# Mutating a nanobody against pyridoxamine 5'-phosphate oxidase

The surface this nanobody covered on pyridoxamine 5'-phosphate oxidase from Hyphomicrobiales had three parts: a short loop with its flanking residues, a strand carrying an aspartate, and a helical stretch around a proline. Nothing was measured in a lab; the structures were computed, and each effect was judged from the predicted interface.

Target sequence: MDDFHTKRMILEFLRKHTLAVIATCHRNGTPEAATVDFSVRDNLEIVFSTFKDTRKFDNLAERPGVAFVIGWNDNITVQYEGEATRVPAADIEQYQEAYLNSVPADREFIERGAVMFKATPRWIRYSDFNKEPPELIKIQF

Starting nanobody: QVQLQESGGGLVQPGGSLRLSCAASGTDIQVHAMGWYRQAPGKERELVASISGIGNTSYAESVEGRFTISRDNVKNTLYLQMNSLKPEDTAMYYCRDYVNNSWGQGTQVTVSS

Numbering runs sequentially along each chain, without an antibody scheme. Initially, CDR1 lay against target Thr18 and Leu19, CDR2 spanned target Asp37 and the helix from Pro104 to Phe109, and CDR3 reached target Lys16 and Pro104. All mutations were in the nanobody, and each mutant was built on and compared with the baseline, meaning the best design up to that point.

## 1. Ile51Phe and Ser52Glu

In CDR2, Ile51 grazed target Ala105 and Ser52 hydrogen-bonded to target Asp37. With Ile51Phe and Ser52Glu introduced, the predicted verdict was severe impairment. The model could not place the nanobody reliably. A glutamate facing an aspartate was a plausible cause, though the bulky phenylalanine may have contributed.

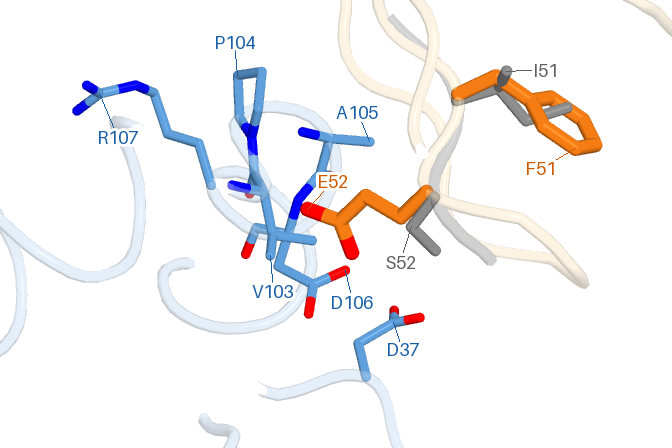
Ser52Glu and Ile51Phe overlaid on the earlier pose near target Asp37 and Ala105, with old side chains gray, new ones orange and target residues blue. Dashes in these pictures mark polar contacts in a single prediction; the discussion ignores those that don't recur across predictions.

## 2. Ser50Ile

Ser50 in CDR2 rested against target Pro104 and Ala105, hydrogen-bonding to the latter's backbone. With Ser50Ile, binding was expected to be far poorer. No dependable complex emerged. Isoleucine has no hydroxyl to supply that bond and was probably too large so close to the helix.

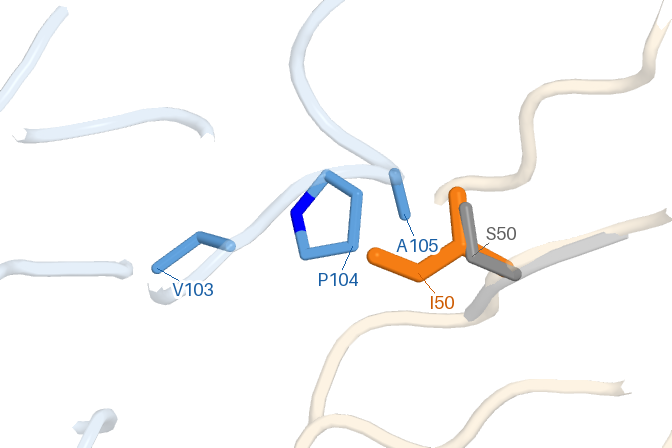
Ser50Ile overlaid on the earlier pose beside target Pro104 and Ala105.

## 3. Ala33Ser and Ile54Gln

Ala33 in CDR1 touched target Thr18. Ile54 in CDR2 lay across target Leu19, Thr35, Val36 and Asp37, bonding to Asp37 through its own backbone. Ala33Ser with Ile54Gln appeared beneficial to predicted binding, and this became the baseline.

Ser33 kept the Thr18 contact, bonded to it through its backbone, and also hydrogen-bonded to the backbone of target Ser102. Gln54 gave up Leu19 and Thr35 but added a side-chain bond to Asp37. Both plausibly satisfied polar groups on the target, and their contributions could not be separated.

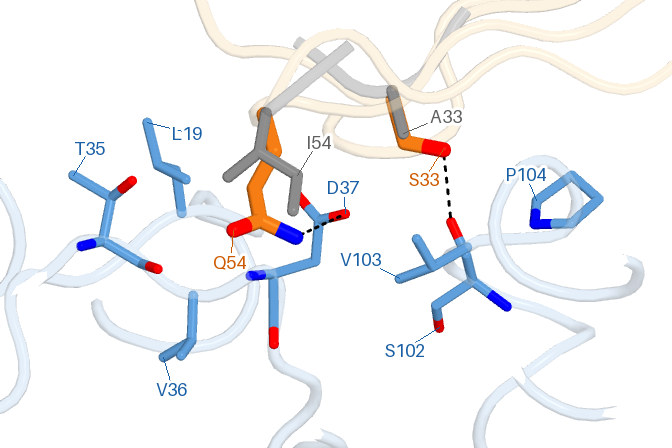
Ala33Ser and Ile54Gln with target Leu19, Val36, Asp37 and Ser102.

## 4. Thr57Ile

Thr57 in CDR2 only skimmed target Ala105 and Glu108. Computed binding for Thr57Ile was essentially unaltered, so threonine stayed. Isoleucine skimmed the same residues, and nanobody Gln54 picked up a bond to the backbone of target Asp37. Position 57 seemed too peripheral for extra hydrophobicity to pay.

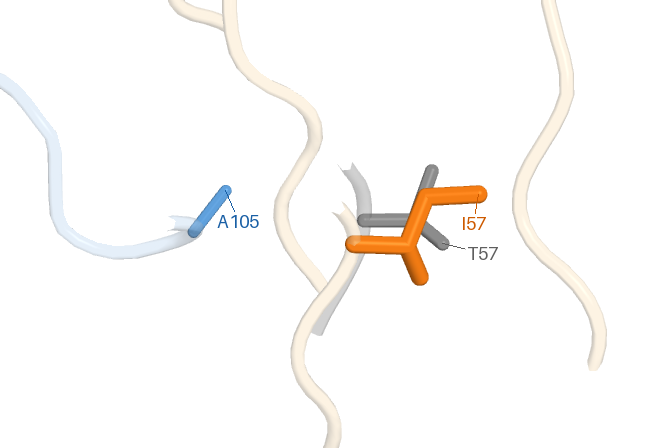
Thr57Ile beside target Ala105.

## 5. Ser58Val

Ser58 in CDR2 sat against target Ala105. Relative to the baseline, Ser58Val was predicted to bind more weakly and was dropped. Valine also reached target Glu108, but nanobody Leu47 lost target Pro104 and Ser50 lost its bond to the Ala105 backbone. The branched side chain may have nudged the helix away from those residues.

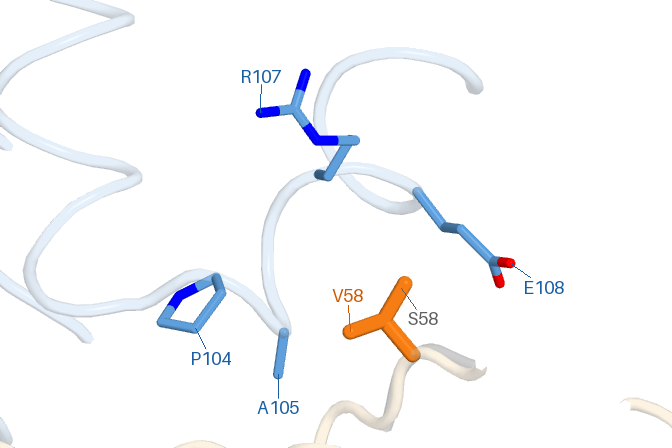
Ser58Val with target Pro104, Ala105 and Glu108.

## 6. Tyr98Ser

Tyr98 in CDR3 leaned on target Pro104. Once Tyr98Ser was in place, the modelled nanobody bound more loosely, so tyrosine stayed. Serine merely brushed target Ser102. Nanobody Ser33 lost its packing against target Thr18 and its bond to Ser102, and Ser50 lost its packing against Pro104, although Gln54 gained a bond to the target's Asp37 backbone. Removing nonpolar cover from the proline seemed to unsettle the surrounding contacts.

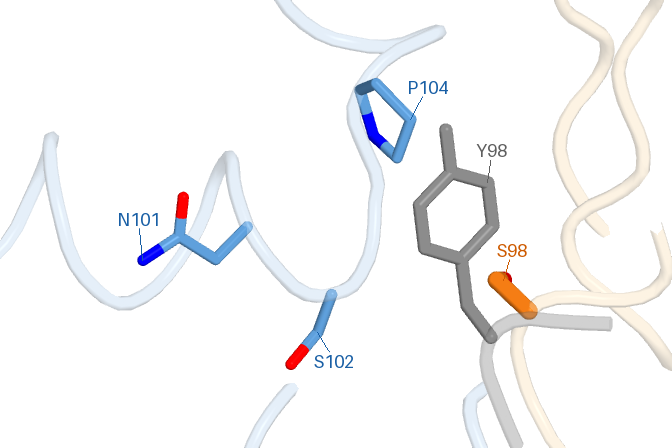
Tyr98Ser with target Asn101, Ser102 and Pro104.

## 7. Ser33Val and Ser58Met

Ser33 bridged target Thr18 and Ser102, while Ser58 touched target Ala105. For Ser33Val with Ser58Met, the computed verdict was major impairment, with no trustworthy binding geometry. Valine removed a hydrogen-bonding hydroxyl, and methionine added bulk where valine had already fared poorly. Either could have been responsible.

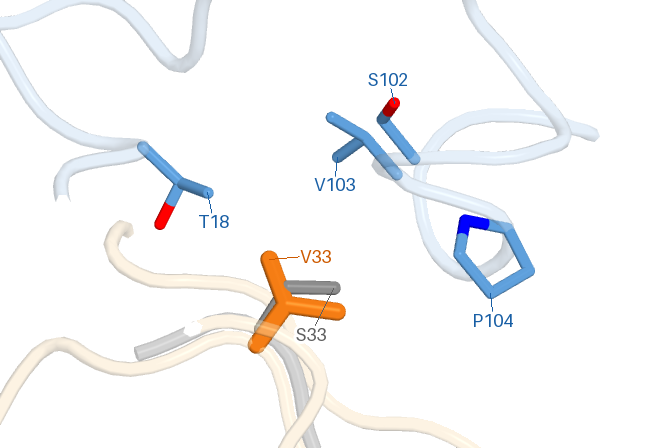
Ser33Val with target Thr18, Ser102 and Val103.

## 8. Asn56Ser

Asn56 in CDR2 hydrogen-bonded to target Asp37 and Asp106 and touched Ala105 and Phe109. With Asn56Ser, binding was predicted to be poorer, and asparagine was retained. Serine kept Asp106 and Phe109 but lost the others, while nanobody Gln54 gained a bond to target Thr35. Serine was probably too short to span both aspartates.

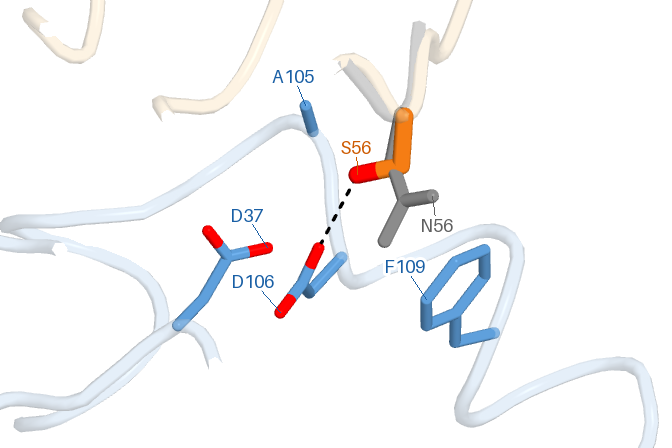
Asn56Ser with target Asp37, Asp106 and Phe109.

## 9. Ser33Tyr, Asn56Ser and Tyr98Gly

Ser33 held target Thr18 and Ser102, Asn56 linked target Asp37 and Asp106, and Tyr98 covered target Pro104. Together, Ser33Tyr, Asn56Ser and Tyr98Gly appeared highly detrimental to modelled binding. The nanobody's position became uncertain. Asn56Ser was already unfavorable alone, and crowding at 33 or uncovering the proline could have compounded it.

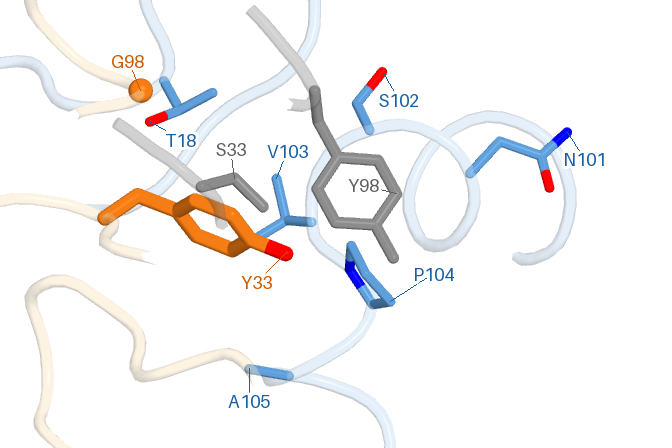
Ser33Tyr and Tyr98Gly with target Thr18, Ser102 and Pro104.

## 10. Asp28Ser and Ser52Ala

Asp28 in CDR1 had no consistent partner, whereas Ser52 bonded to target Asp37. Computed binding for Asp28Ser with Ser52Ala was weaker, and neither was kept.

Ser28 also lacked a partner, and Ala52 only brushed target Asp37, Val103, Ala105 and Asp106. Nanobody Gln54 gained a bond to target Thr35, and framework Glu64 was no longer near the like-charged target Glu108. The missing hydroxyl at 52 was the likeliest cost, though it was not isolated.

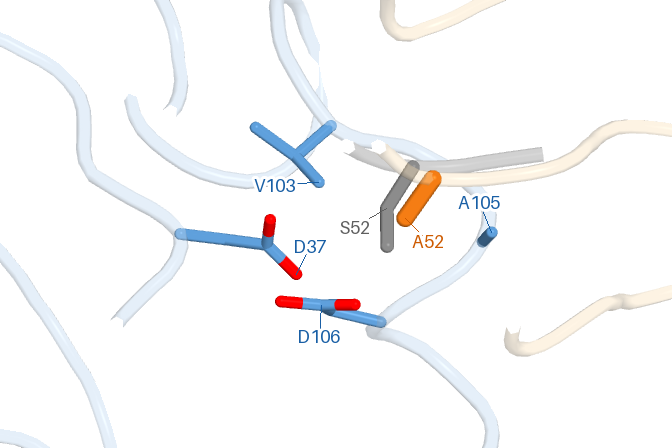
Ser52Ala with target Asp37, Val103, Ala105 and Asp106.

## 11. Gly53Tyr, Gln54Tyr and Tyr98Ile

Gly53 and Gln54 both bonded to target Asp37, and Tyr98 met target Pro104. Against the baseline, Gly53Tyr, Gln54Tyr and Tyr98Ile together gave far weaker predicted binding and no credible docking. Adjacent aromatic rings may have disrupted the CDR2 turn around Asp37. The isoleucine could not be judged separately.

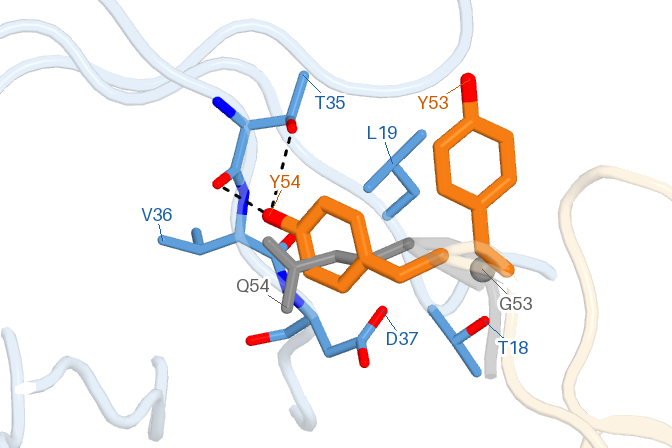
Gly53Tyr and Gln54Tyr with target Leu19, Thr35, Val36 and Asp37.

## 12. Ser52Asp and Thr57Lys

Ser52 bonded to target Asp37, while Thr57 lightly touched target Ala105 and Glu108. Once Ser52Asp and Thr57Lys were made, the nanobody was expected to bind much more loosely. Its placement was unresolved. As with glutamate, a negative charge near target Asp37 and Asp106 was the natural suspect, though the lysine's role was unknown.

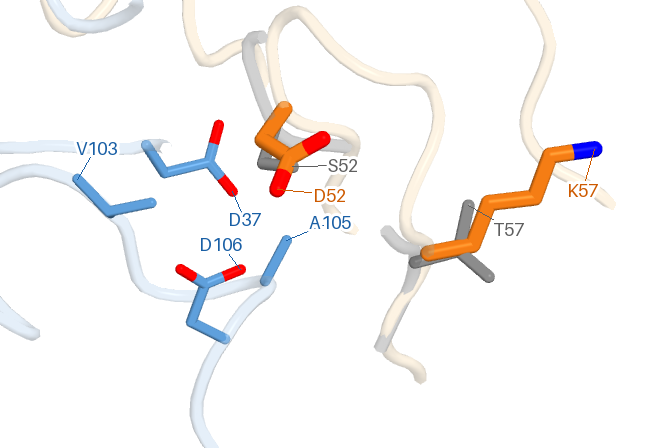
Ser52Asp and Thr57Lys overlaid on the earlier pose near target Asp37, Ala105 and Asp106.

## 13. Ser33Tyr, Thr57Asp and Tyr98Arg

Ser33 engaged target Thr18 and Ser102, Thr57 lay near target Glu108, and Tyr98 rested on target Pro104. With Ser33Tyr, Thr57Asp and Tyr98Arg, the predicted verdict was drastic impairment. No reliable arrangement was found. Bulk at 33, an acid near Glu108 and a charge against the proline were all possible causes.

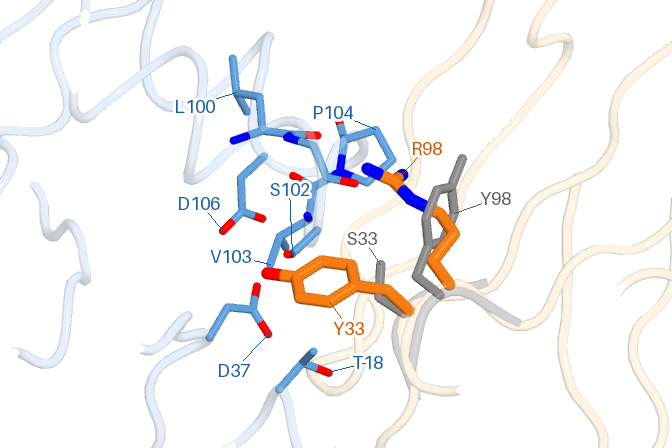
Ser33Tyr and Tyr98Arg overlaid on the earlier pose near target Thr18, Ser102 and Pro104.

## 14. Ser52Thr

Ser52 offered its hydroxyl to target Asp37. With Ser52Thr alone, binding was expected to be far poorer, and the model could not settle on a complex. Threonine keeps the hydroxyl, so its extra methyl probably did not fit. Alanine had at least preserved docking, suggesting that size mattered even more here than the bond.

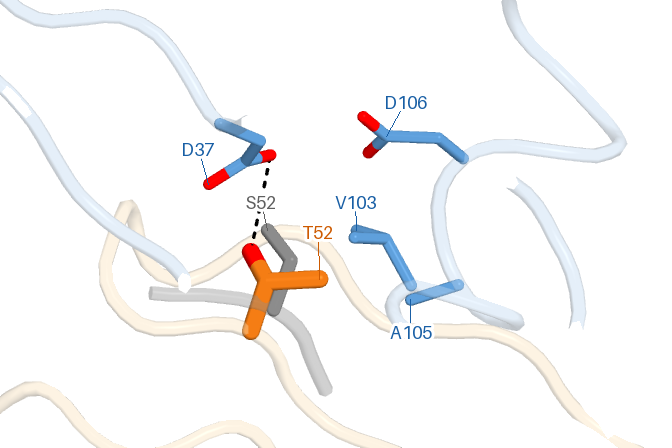
Ser52Thr with target Asp37, Val103, Ala105 and Asp106.

## 15. Ser50Gly, Ile51Val and Asn56Arg

Ser50 held target Pro104 and Ala105, Ile51 grazed Ala105, and Asn56 bridged target Asp37 and Asp106. Ser50Gly, Ile51Val and Asn56Arg together appeared detrimental to predicted binding and were discarded.

Gly50 and Val51 only skimmed Ala105. Arg56 formed a salt bridge with Asp37 and kept target Phe109, but lost Asp106. Nanobody Gln54 shifted its side-chain bonding from Asp37 to target Thr35. The salt bridge apparently did not repay the lost contacts.

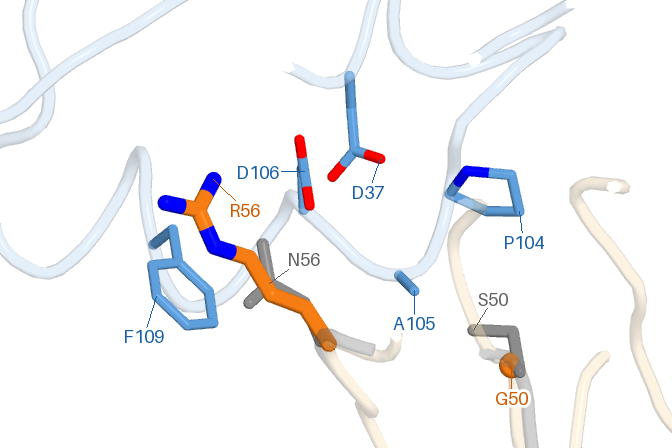
Asn56Arg and Ser50Gly with target Asp37, Pro104, Ala105 and Phe109.

## 16. Val31Thr, His32Asn and Ser58Ala

In CDR1, Val31 touched target Leu19 and His32 brushed target Thr18; Ser58 sat on target Ala105. Computed binding for Val31Thr, His32Asn and Ser58Ala was tighter, making this the baseline.

Thr31 kept Leu19 and bonded to Thr18 through its own backbone, while Asn32 remained marginal. Ala58 touched Ala105 and target Glu108, perhaps fitting the helix without valine's bulk. No single mutation could be credited.

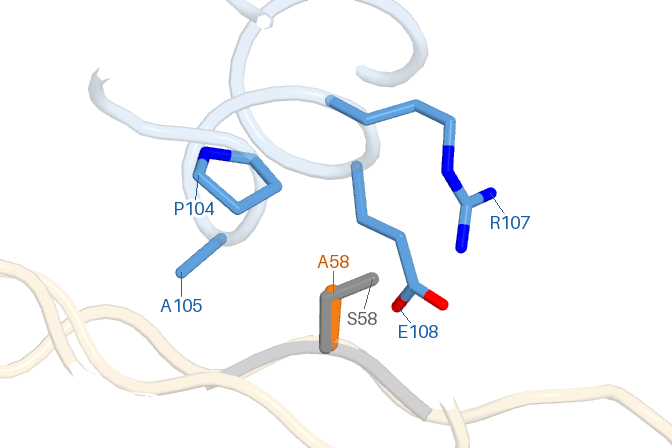
Ser58Ala with target Pro104, Ala105 and Glu108.

## 17. Asp28Asn and Ser33Asn

Asp28 now grazed target Asn73, and Ser33 still linked target Thr18 and Ser102. Compared with the baseline, Asp28Asn with Ser33Asn was predicted to be weaker and was not kept. Asn28 still grazed Asn73. Asn33 bonded to Thr18 through its side chain instead of its backbone, kept Ser102 and added target Val103. These contacts did not explain the decline.

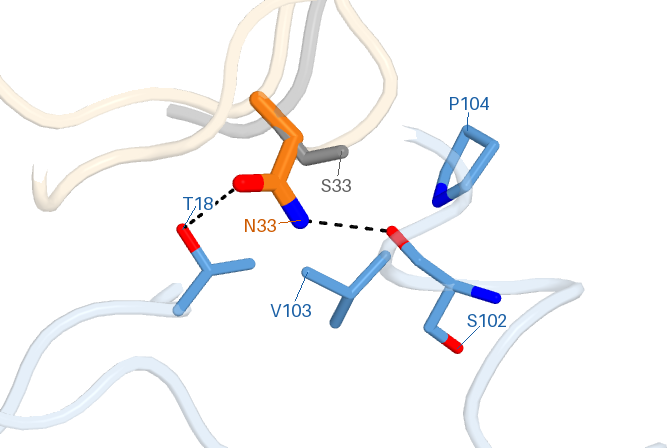
Ser33Asn with target Thr18, Ser102 and Val103.

## 18. Tyr98Val

Tyr98 still lay against target Pro104. Once Tyr98Val was introduced, the modelled nanobody bound more tightly, and the mutation was kept.

Val98 touched both Pro104 and target Ser102, and neighboring Val99 also reached Ser102. The backbone of nanobody Tyr59 bonded to target Glu108, while Gln54 traded its bond to the Asp37 side chain for one to that target residue's backbone. Unlike serine, valine preserved nonpolar contact with the proline, and its compactness probably allowed closer seating than tyrosine.

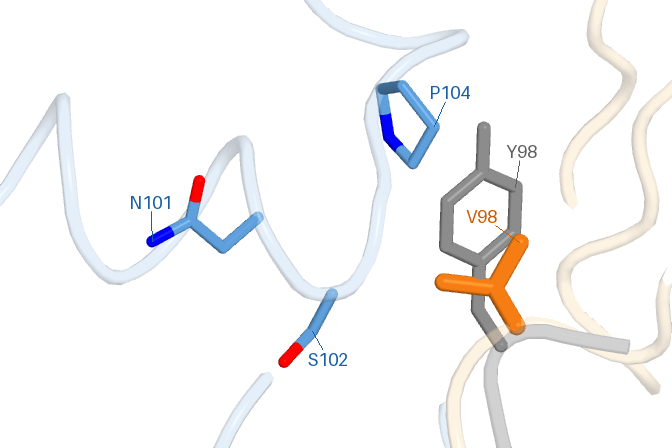
Tyr98Val with target Asn101, Ser102 and Pro104.

## What this target wanted from a binder

The best design carried Val31Thr, His32Asn, Ala33Ser, Ile54Gln, Ser58Ala and Tyr98Val. It had a confidently modelled interface and far better predicted binding than the starting nanobody.

Final nanobody: QVQLQESGGGLVQPGGSLRLSCAASGTDIQTNSMGWYRQAPGKERELVASISGQGNTAYAESVEGRFTISRDNVKNTLYLQMNSLKPEDTAMYYCRDVVNNSWGQGTQVTVSS

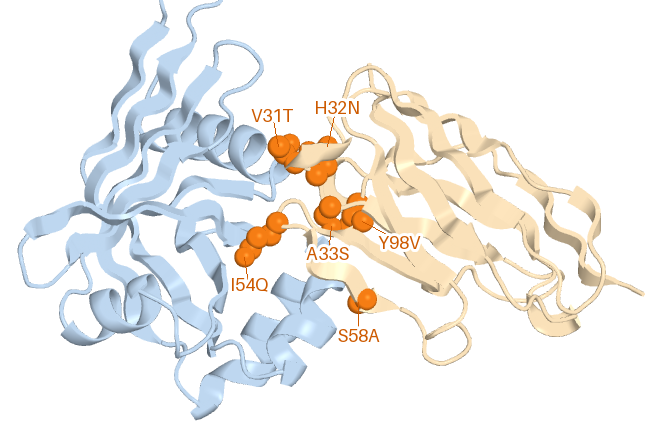
The final complex, with the target pale blue, the nanobody pale orange and side chains differing from the start as orange spheres.

Around target Asp37 and Asp106, the predictions favored neutral hydrogen-bond donors from the nanobody: Ser52, the Gly53 backbone, Gln54 and Asn56. Along target Pro104, Ala105 and Glu108, they favored small side chains, with Ser50 bonding to the helix backbone and Ala58 lying against the helix. Compact, nonpolar Val98 suited the proline, which framework Leu47 also touched. At target Thr18, Leu19 and Ser102, the favored arrangement was a small polar Ser33 alongside Thr31, though both arrived with other mutations.

The predictions argued against anything larger than serine at nanobody position 52, acids included, and against branched side chains at 50 or 58. Shrinking Asn56 or residue 98 to serine was also unfavorable, as was every combination that put tyrosine at 33, 53 or 54.